Side-chain choices in an antibody against a DUF7660 protein

The target is a DUF7660 domain-containing protein from Pseudomonadota, and the sequence shown may be one domain of it.

Target sequence: MDLEQRLQQVNDEQSFLDFVQTLLDDRRQLQHRDSWQNHSIEDFLDGAQAWAEATGMGATQGLAQASPWRRFAVFLYCGKIYE

Starting antibody Fv: VH: EVQLVESGGGLVQPGGSLRLSCAASGFTVYNFLMNWVRQAPGKGLEWVGEIESKKKGSTTHYAESVKGRFTISRDDSKNSLYLQMNSLKTEDTAVYYCARVVNFRKRLFGAMHTVDPWGQGTTVTVSS VL: DIVMTQTPLSLSVTPGQPASISCKSSQSLLNSDGYNLLNWVLQKPGQSPQRLIYEASNRFSGVPDRFSGSGSGTDFTLKISRVEAEDVGVYYCMQLYGFLTFGQGTKLEIK

Co-folded model of the target and the binder:
């Protein structure tokens, strides 16, 4: 199951942890390196924080009523994809 | 909740200098492409320049009409954006706004390509 | 630079009637991900610009559903289905594909 499919399934602690493992595995694979926008802890957290600040933790993108676990997972995913 | 507040406008003679400030709250300025936009009395909006995010090297770009006279900078510790205006001309008379550019890629829930927020503006008058 | 052309430059509308504003760009605003990098803003008298529409057709949160945007590539339209008194002001299209550029503005008045 790919990273985005796993993200869509997050709604509780276990599915969140499954997503985190998939994200970690994605980071470890050299063929995925160019898909990561951030390569330091600082840049990763800055990217995730920028998304949160721009969208109200995803509230403006349809996440206002979502499980906190889904919102946290999207936060981490944005650390990968948002520069 | 996110907000930009400009300050530092005023009356200045041609050839003079002025520094405008743009204080941000509710978001981290260095993570975003930030812009200055102006509006002369009775006219439309005109782009002045930009400063790219810290990750993209904080590179600046300017409209040809202000290049060499205006300088954009950012102070990360104060979460603030600045516009240093030198060699001012009467045609620089305008309300000056700062604005944030947001550019998110689509993955799972709509992309977001916006210019938001806008500041309230600060007025610069260049007159003898 | 990308030139943005709005028509009409002025519009006088009876309350409750529709309004339509055209915006054309000198080049396509469709990016490689399939998004049109066009925003609409409203500047009410004495105020700063306020957000209306992003990506040509998406309303910002809090924008009434009587506002709708459409178009792609180089041709874009903002429609107001029933104009109200608070809609008075100047409407700008702007692109963020390159360095920001703006249409000339369309002044909306109530007649």
């Amino acid at each position: 199951m790919d990273l985005e499919q796993r993200l869509q399934q997050v709604n509780d602690e276990q599915s969140f942890l499954d997503f985190v493992q998939t994200l970690l595995d994605d980071r470890r694979q050299l063929q995925h390196r160019d898909s990561w926008q951030n390569h330091s802890i600082e840049d990763f957290l800055d990217g995730a924080q920028a998304w949160a600040e721009a969208t109200g933790m995803g509230a403006t993108q349809g996440l206002a009523q979502a499980s906190p676990w889904r919102r946290f997972a999207v936060f981490l995913y944005c650390g990968k994809i948002y520069e | 909740e996110v907000q930009l507040v400009e300050s530092g406008g005023g009356l200045v003679q041609p050839g003079g200098s002025l520094r405008l400030s743009c204080a941000a709250s509710g978001f981290t300025v260095y993570n975003f492409l930030m812009n200055w936009v102006r509006q002369a009395p009775g006219k439309g909006l005109e782009w002045v320049g930009e400063i790219e995010s810290k990750k993209k090297g904080s590179t600046t770009h300017y409209a040809e009409s202000v290049k060499g006279r205006f300088t954009i900078s950012r102070d990360d510790s104060k979460n603030s954006l600045y516009l240093q205006m030198n060699s001012l001309k009467t045609e620089d008379t305008a309300v000056y706004y700062c604005a944030r550019v947001v550019n998110f890629r689509k993955r799972l829930f709509g992309a977001m390509h916006t210019v938001d927020p806008w500041g309230q503006g600060t007025t610069v008058t260049v007159s003898s | 630079d990308i030139v943005m052309t709005q028509t009409p430059l002025s519009l006088s509308v009876t309350p409750g009637q529709p309004a339509s504003i055209s915006c054309k760009s000198s080049q396509s605003l469709l990016n490689s991900d399939g998004y049109n990098l066009l925003n609409w803003v409203l500047q009410k008298p004495g105020q700063s610009p306020q957000r209306l529409i992003y990506e040509a057709s998406n309303r910002f949160s809090g924008v009434p559903d009587r506002f709708s945007g459409s178009g792609s590539g180089t041709d874009f339209t903002l429609k107001i289905s029933r104009v109200e008194a608070e809609d008075v002001g100047v409407y700008y299209c702007m692109q963020l594909y390159g360095f920001l550029t703006f249409g000339q503005g369309t002044k909306l008045e109530i007649k």

The site is mostly helical. Target A50, W51 and A54 form a nonpolar patch beside the acidic D43, D46 and E53, while loops contribute Q37, N38 and the terminal Y82 and E83. Numbering is sequential along each chain. Every structure and outcome here comes from computation, and none has been measured.

How does heavy F32V/F104Y affect the predicted thermodynamic favourability of binding? Both phenylalanines rest on target A50 and A54, and heavy F104 also meets target W51, T55 and Y82.

Predicted favourability goes down, so the starting design remains the baseline. The candidate cannot be placed reliably on the target. Valine may cover the alanines poorly, or the tyrosine hydroxyl may be awkward to bury, but the two effects cannot be separated.

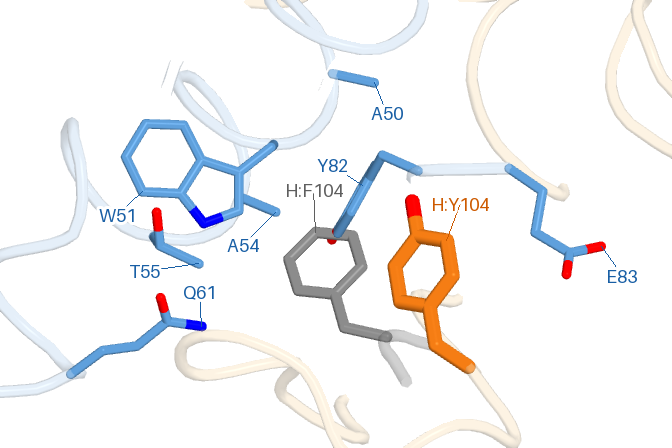
Heavy F104Y is shown near target A50, W51, A54 and Y82, with the old side chain gray, the new one orange and target residues blue. Here and below, any dashes link polar atoms that lie close in one sampled model; the text follows the consensus of the predictions, so the two can differ.

Would heavy F104M, replacing the ring that lies against target A50, W51, A54, T55 and Y82, be expected to make a stronger or a weaker candidate?

Neither; it is predicted to be about equivalent, and the baseline stays. Methionine retains only target Y82, and heavy K55, K56 and L108 also give up contacts. These losses do not explain the even result, though a flexible, nonpolar side chain may be an adequate substitute here.

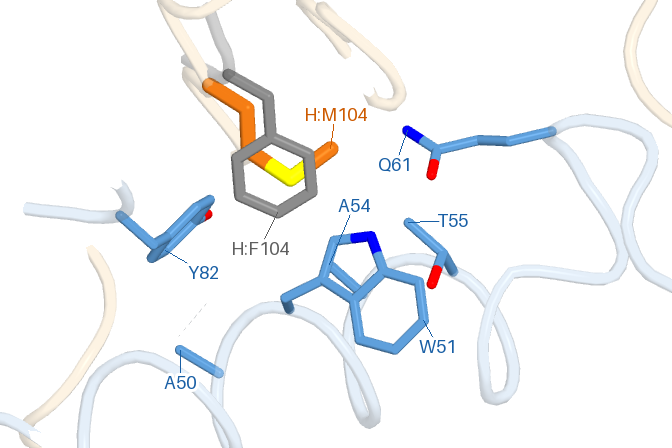
Heavy F104M is shown with target A50, W51, A54 and Y82.

Is the binder improved by heavy F104K, which puts lysine in place of that same ring on the target's nonpolar patch?

It appears not; predicted binding worsens, and the change is dropped. No dependable bound arrangement emerges. Since the similarly flexible methionine is tolerated, the likely cost is drawing a charged group out of water onto a nonpolar surface.

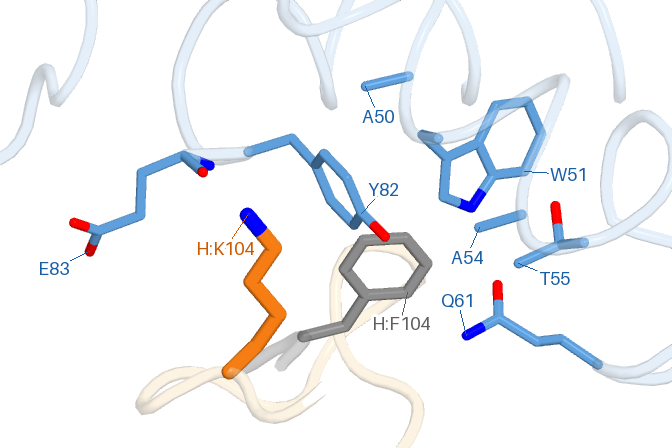
Heavy F104K is shown with target A50, W51, A54, Y82 and E83.

What does heavy S53K do to the modelled favourability of binding? This CDR-H2 serine has no lasting contact with the target.

Computed favourability goes up, and heavy S53K enters the baseline. The lysine lies against target E83 and hydrogen bonds to its backbone. The backbone of heavy K106 gains a hydrogen bond to target Y82, while heavy K55 stops packing against target D43. Lysine probably helps by spanning a gap that serine cannot, bringing positive charge to the target's acidic end.

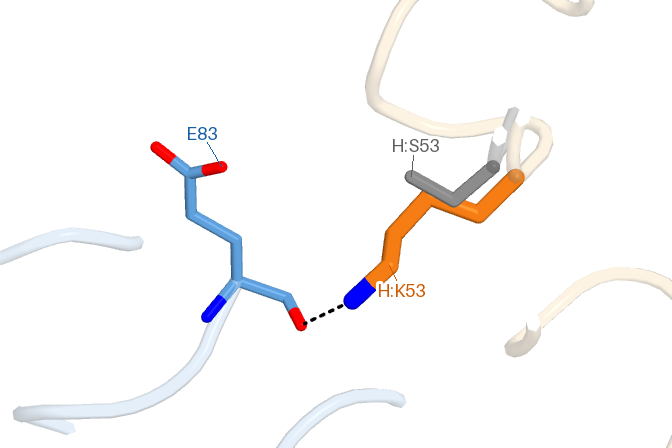
Heavy S53K is shown with target E83.

Would heavy N31E be predicted to bind more strongly or more weakly? In the starting design, this CDR-H1 asparagine touches target D46 and A50 and hydrogen bonds to the D46 backbone.

Far more weakly, the prediction suggests, so asparagine stays. The complex is too uncertain to read contacts from. A plausible cause is repulsion, since glutamate adds negative charge near target D46 and E53.

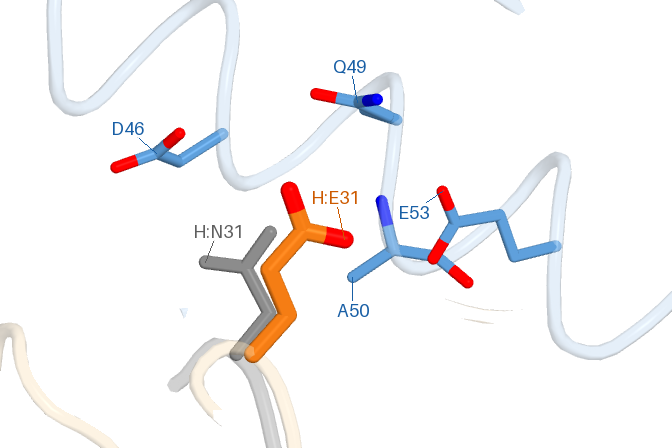
Heavy N31E is shown with target D46, Q49, A50 and E53.

Does heavy G110N improve the binder? This CDR-H3 glycine hydrogen bonds through its backbone to target Y82.

Apparently not; predicted binding hardly moves, and glycine is kept. Asparagine only grazes target Q61, and heavy K106 loses its bond to target Y82. In exchange, heavy K55 bonds to the backbone of target Q37, and heavy R107 and L108 settle against target I81 and L7, respectively. The gains and losses may cancel.

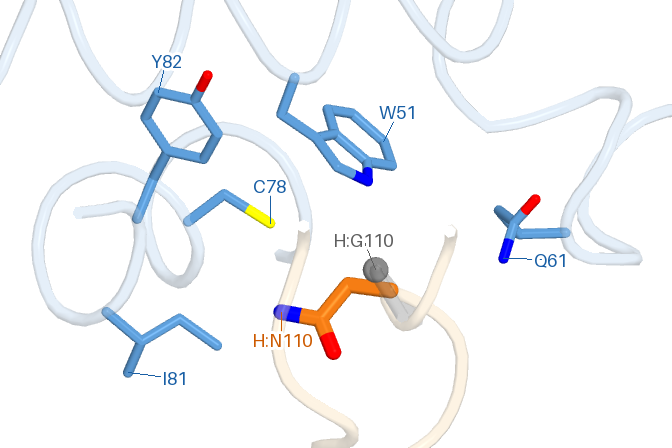
Heavy G110N is shown with target W51, Q61, I81 and Y82.

How is the computed favourability of binding affected by heavy F27K, at a CDR-H1 position whose ring leans on target E53?

It is essentially unaffected in the model, and the baseline stands. The lysine's backbone hydrogen bonds to target E53, which heavy V2 now touches too, while heavy K56 loses its packing against target E83. The new charge forms no salt bridge, suggesting that merely being near an acid is not enough.

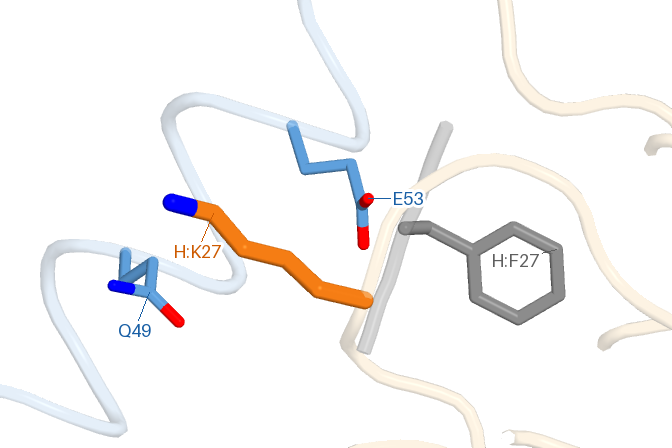
Heavy F27K is shown with target Q49 and E53.

Would heavy R105K/R107G be modelled as a stronger or a weaker candidate? In the baseline, heavy R105 just brushes target Y82, and heavy R107 has no consistent partner.

Stronger, by prediction, and both changes are carried forward. Heavy K105 rests against target Y82 and makes a backbone hydrogen bond to it, as heavy K106 loses its own. Heavy G107 only skims target I81 and Y82. Heavy K55 and L108 gain packing against target D43 and L7, respectively, and heavy F109 shifts from target L7 to Q61. The loop may sit better without the bulky arginines, but neither change can be credited alone.

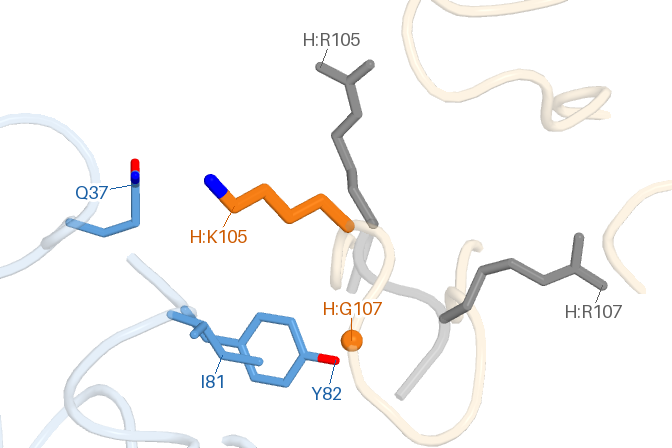
Heavy R105K/R107G is shown with target Q37, I81 and Y82.

Is the binder improved by heavy T28S/N31D? The threonine hydrogen bonds to target E53 through both side chain and backbone, and the asparagine lies against target D46 and A50.

It appears not; modelled binding worsens greatly, and neither change is kept. No trustworthy placement is found. Aspartate at heavy 31 may be repelled by the target's acids, as glutamate seems to be, although the serine could also contribute.

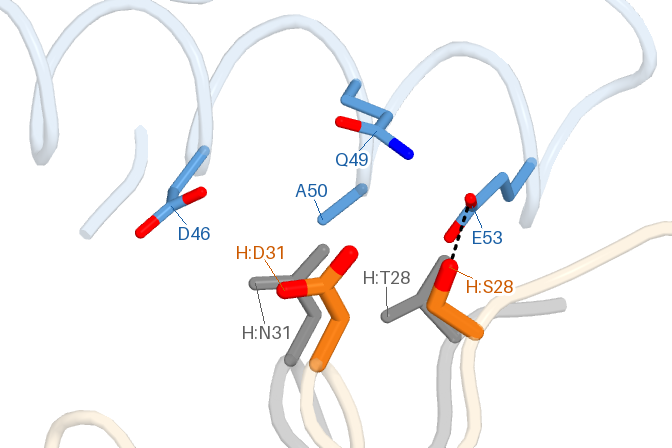
Heavy T28S/N31D is shown with target D46, Q49, A50 and E53.

What happens to the expected favourability of binding with heavy K105P/L108V? The lysine has packing and a backbone hydrogen bond with target Y82, and the leucine touches target E4, L7 and Y77.

It is predicted to stay about level, leaving the baseline as it is. Proline still meets target Y82 without the hydrogen bond, and valine keeps target E4 and Y77 but not L7. The lost contacts may matter little, or proline's rigidity may compensate.

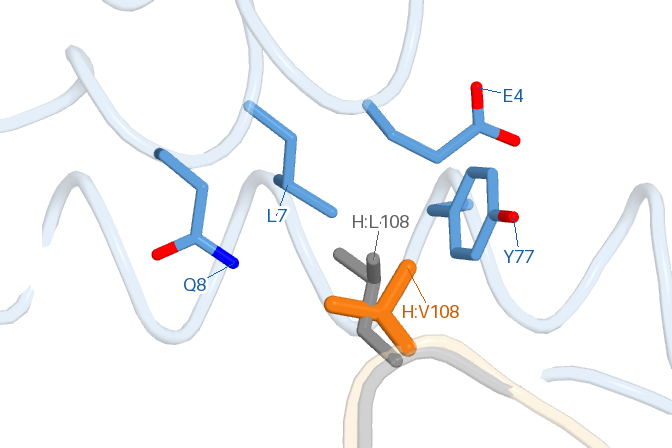
Heavy L108V is shown with target E4, L7, Q8 and Y77.

Would heavy F32L/K105V strengthen or weaken predicted binding? The phenylalanine covers target A50 and A54, while the lysine engages target Y82.

Binding is expected to weaken sharply, and the pair is set aside. The model settles on no clear complex. Leucine may fit the alanines less well than a flat ring, or branched valine may distort CDR-H3; either change could be responsible.

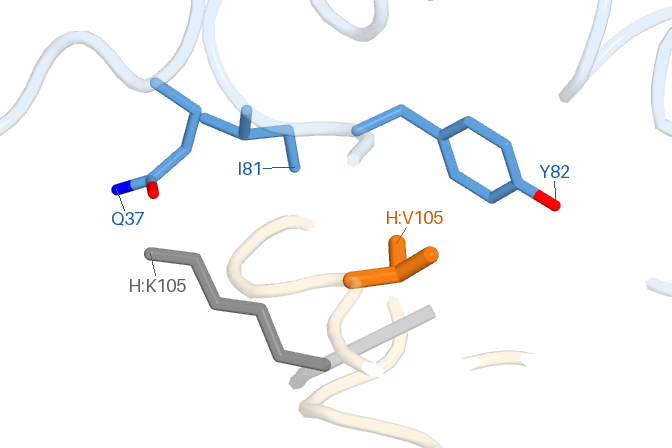
Heavy K105V is shown with target Q37, I81 and Y82.

Does heavy K105M alone improve the binder? It replaces the lysine that lies against target Y82 and bonds to it through the backbone.

It seems not; computed binding worsens, and lysine stays. Methionine contacts target Q37 and I81 instead, and heavy K55 loses its packing against target D43. Leaving target Y82 may be the cost, which would fit the tolerated proline candidate, where that contact survives.

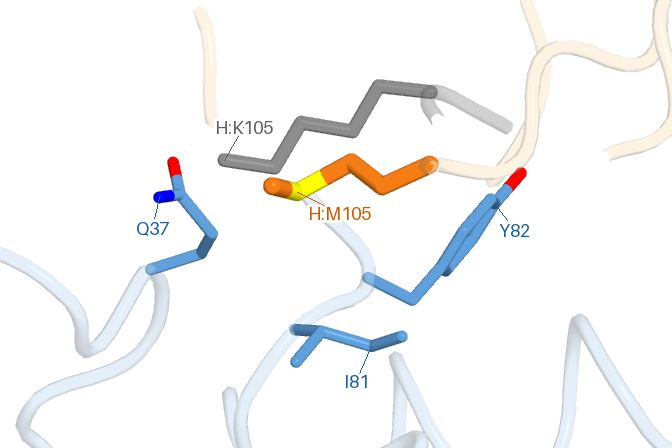
Heavy K105M is shown with target Q37, I81 and Y82.

How does heavy F104P affect the modelled favourability of binding? In the current baseline, the ring meets target A50, W51, A54 and Y82.

Predicted favourability falls, so phenylalanine is retained. Proline reaches only target Y82, heavy K105 trades target Y82 for E83, and heavy K55 loses its bond to the backbone of target D43. Methionine at heavy 104 also touches only Y82 yet is tolerated, so proline's backbone constraint and its effect on the neighbouring lysine are likelier causes than lost coverage alone.

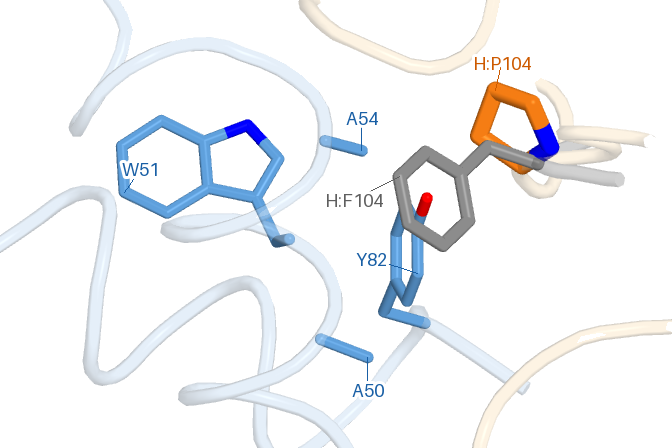
Heavy F104P is shown with target A50, W51, A54 and Y82.

Would heavy F32G/F104G be expected to make a stronger or a weaker candidate? The two rings share target A50 and A54, with heavy F104 extending to target W51 and Y82.

Much weaker, according to the prediction, and the baseline holds. No credible binding geometry appears. Removing both side chains probably uncovers the nonpolar patch and loosens both loops, though each change's share is unknown.

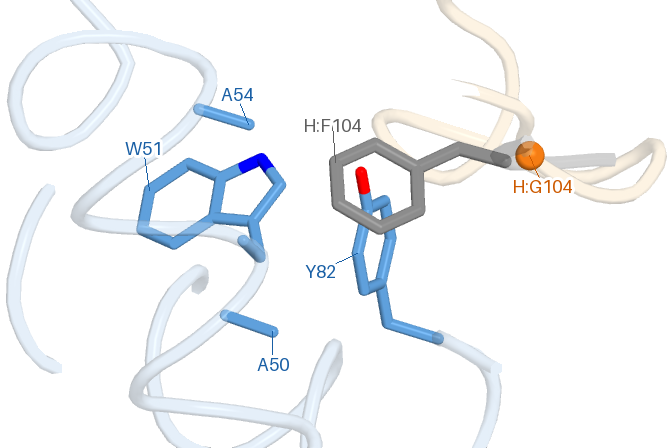
Heavy F104G is shown with target A50, W51, A54 and Y82.

Is the binder improved by heavy N31R, which replaces the asparagine resting on target D46 and A50?

It appears so, by a large predicted margin, and the change joins the baseline. Arginine forms salt bridges with target D46 and E53, hydrogen bonds to Q49, and lies along D46, Q49 and A50. Heavy K55 adds a salt bridge to target D46 and heavy F32 reaches target E53, while heavy K105, L108 and F109 lose packing against target Y82, E4 and V74, respectively. A long, positive side chain seems to complement the same acids that would repel glutamate or aspartate.

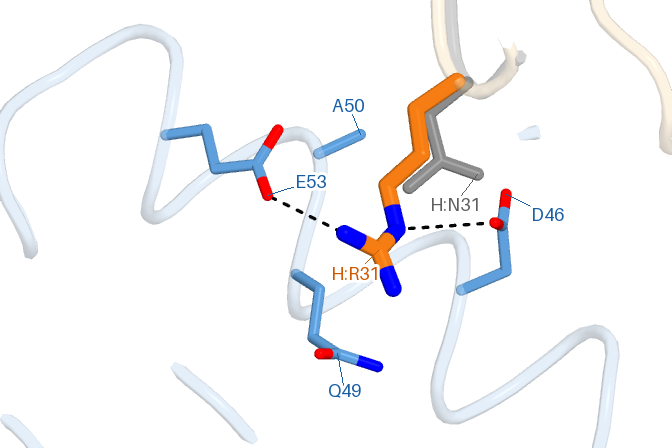
Heavy N31R is shown with target D46, Q49, A50 and E53.

The best design overall carries heavy N31R/S53K/R105K/R107G with the light chain unchanged. Its interface is modelled with confidence, and it is predicted to bind far better than the start.

Final sequence: VH: EVQLVESGGGLVQPGGSLRLSCAASGFTVYRFLMNWVRQAPGKGLEWVGEIEKKKKGSTTHYAESVKGRFTISRDDSKNSLYLQMNSLKTEDTAVYYCARVVNFKKGLFGAMHTVDPWGQGTTVTVSS VL: DIVMTQTPLSLSVTPGQPASISCKSSQSLLNSDGYNLLNWVLQKPGQSPQRLIYEASNRFSGVPDRFSGSGSGTDFTLKISRVEAEDVGVYYCMQLYGFLTFGQGTKLEIK

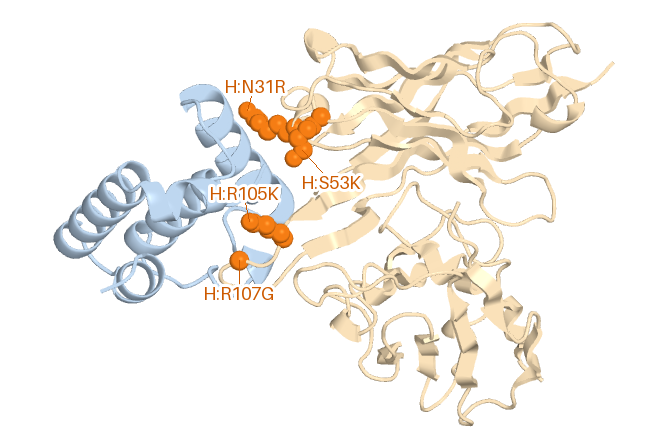
The whole final complex is shown with the target pale blue, the binder pale orange and the side chains that differ from the start as orange spheres.

Against this target, the predictions favour positive side chains that reach its acids, arranged around a nonpolar centre. The clearest preferences are arginine at heavy 31, spanning target D46 and E53, and lysine at heavy 53, reaching target E83. Heavy K55 and K56 add salt bridges, and heavy T28 hydrogen bonds to target E53. Heavy F32, V102 and F104 cover the patch around target A50 and A54, with methionine tolerated at heavy 104. Near target Y82, lysine at heavy 105 paired with glycine at heavy 107 is favoured.

The predictions argue against acidic residues at heavy 31, lysine or proline at heavy 104, and methionine at heavy 105. Keeping heavy F32 looks prudent, although it is only ever replaced alongside another change. Heavy 27, 108 and 110 appear more forgiving of the changes tried.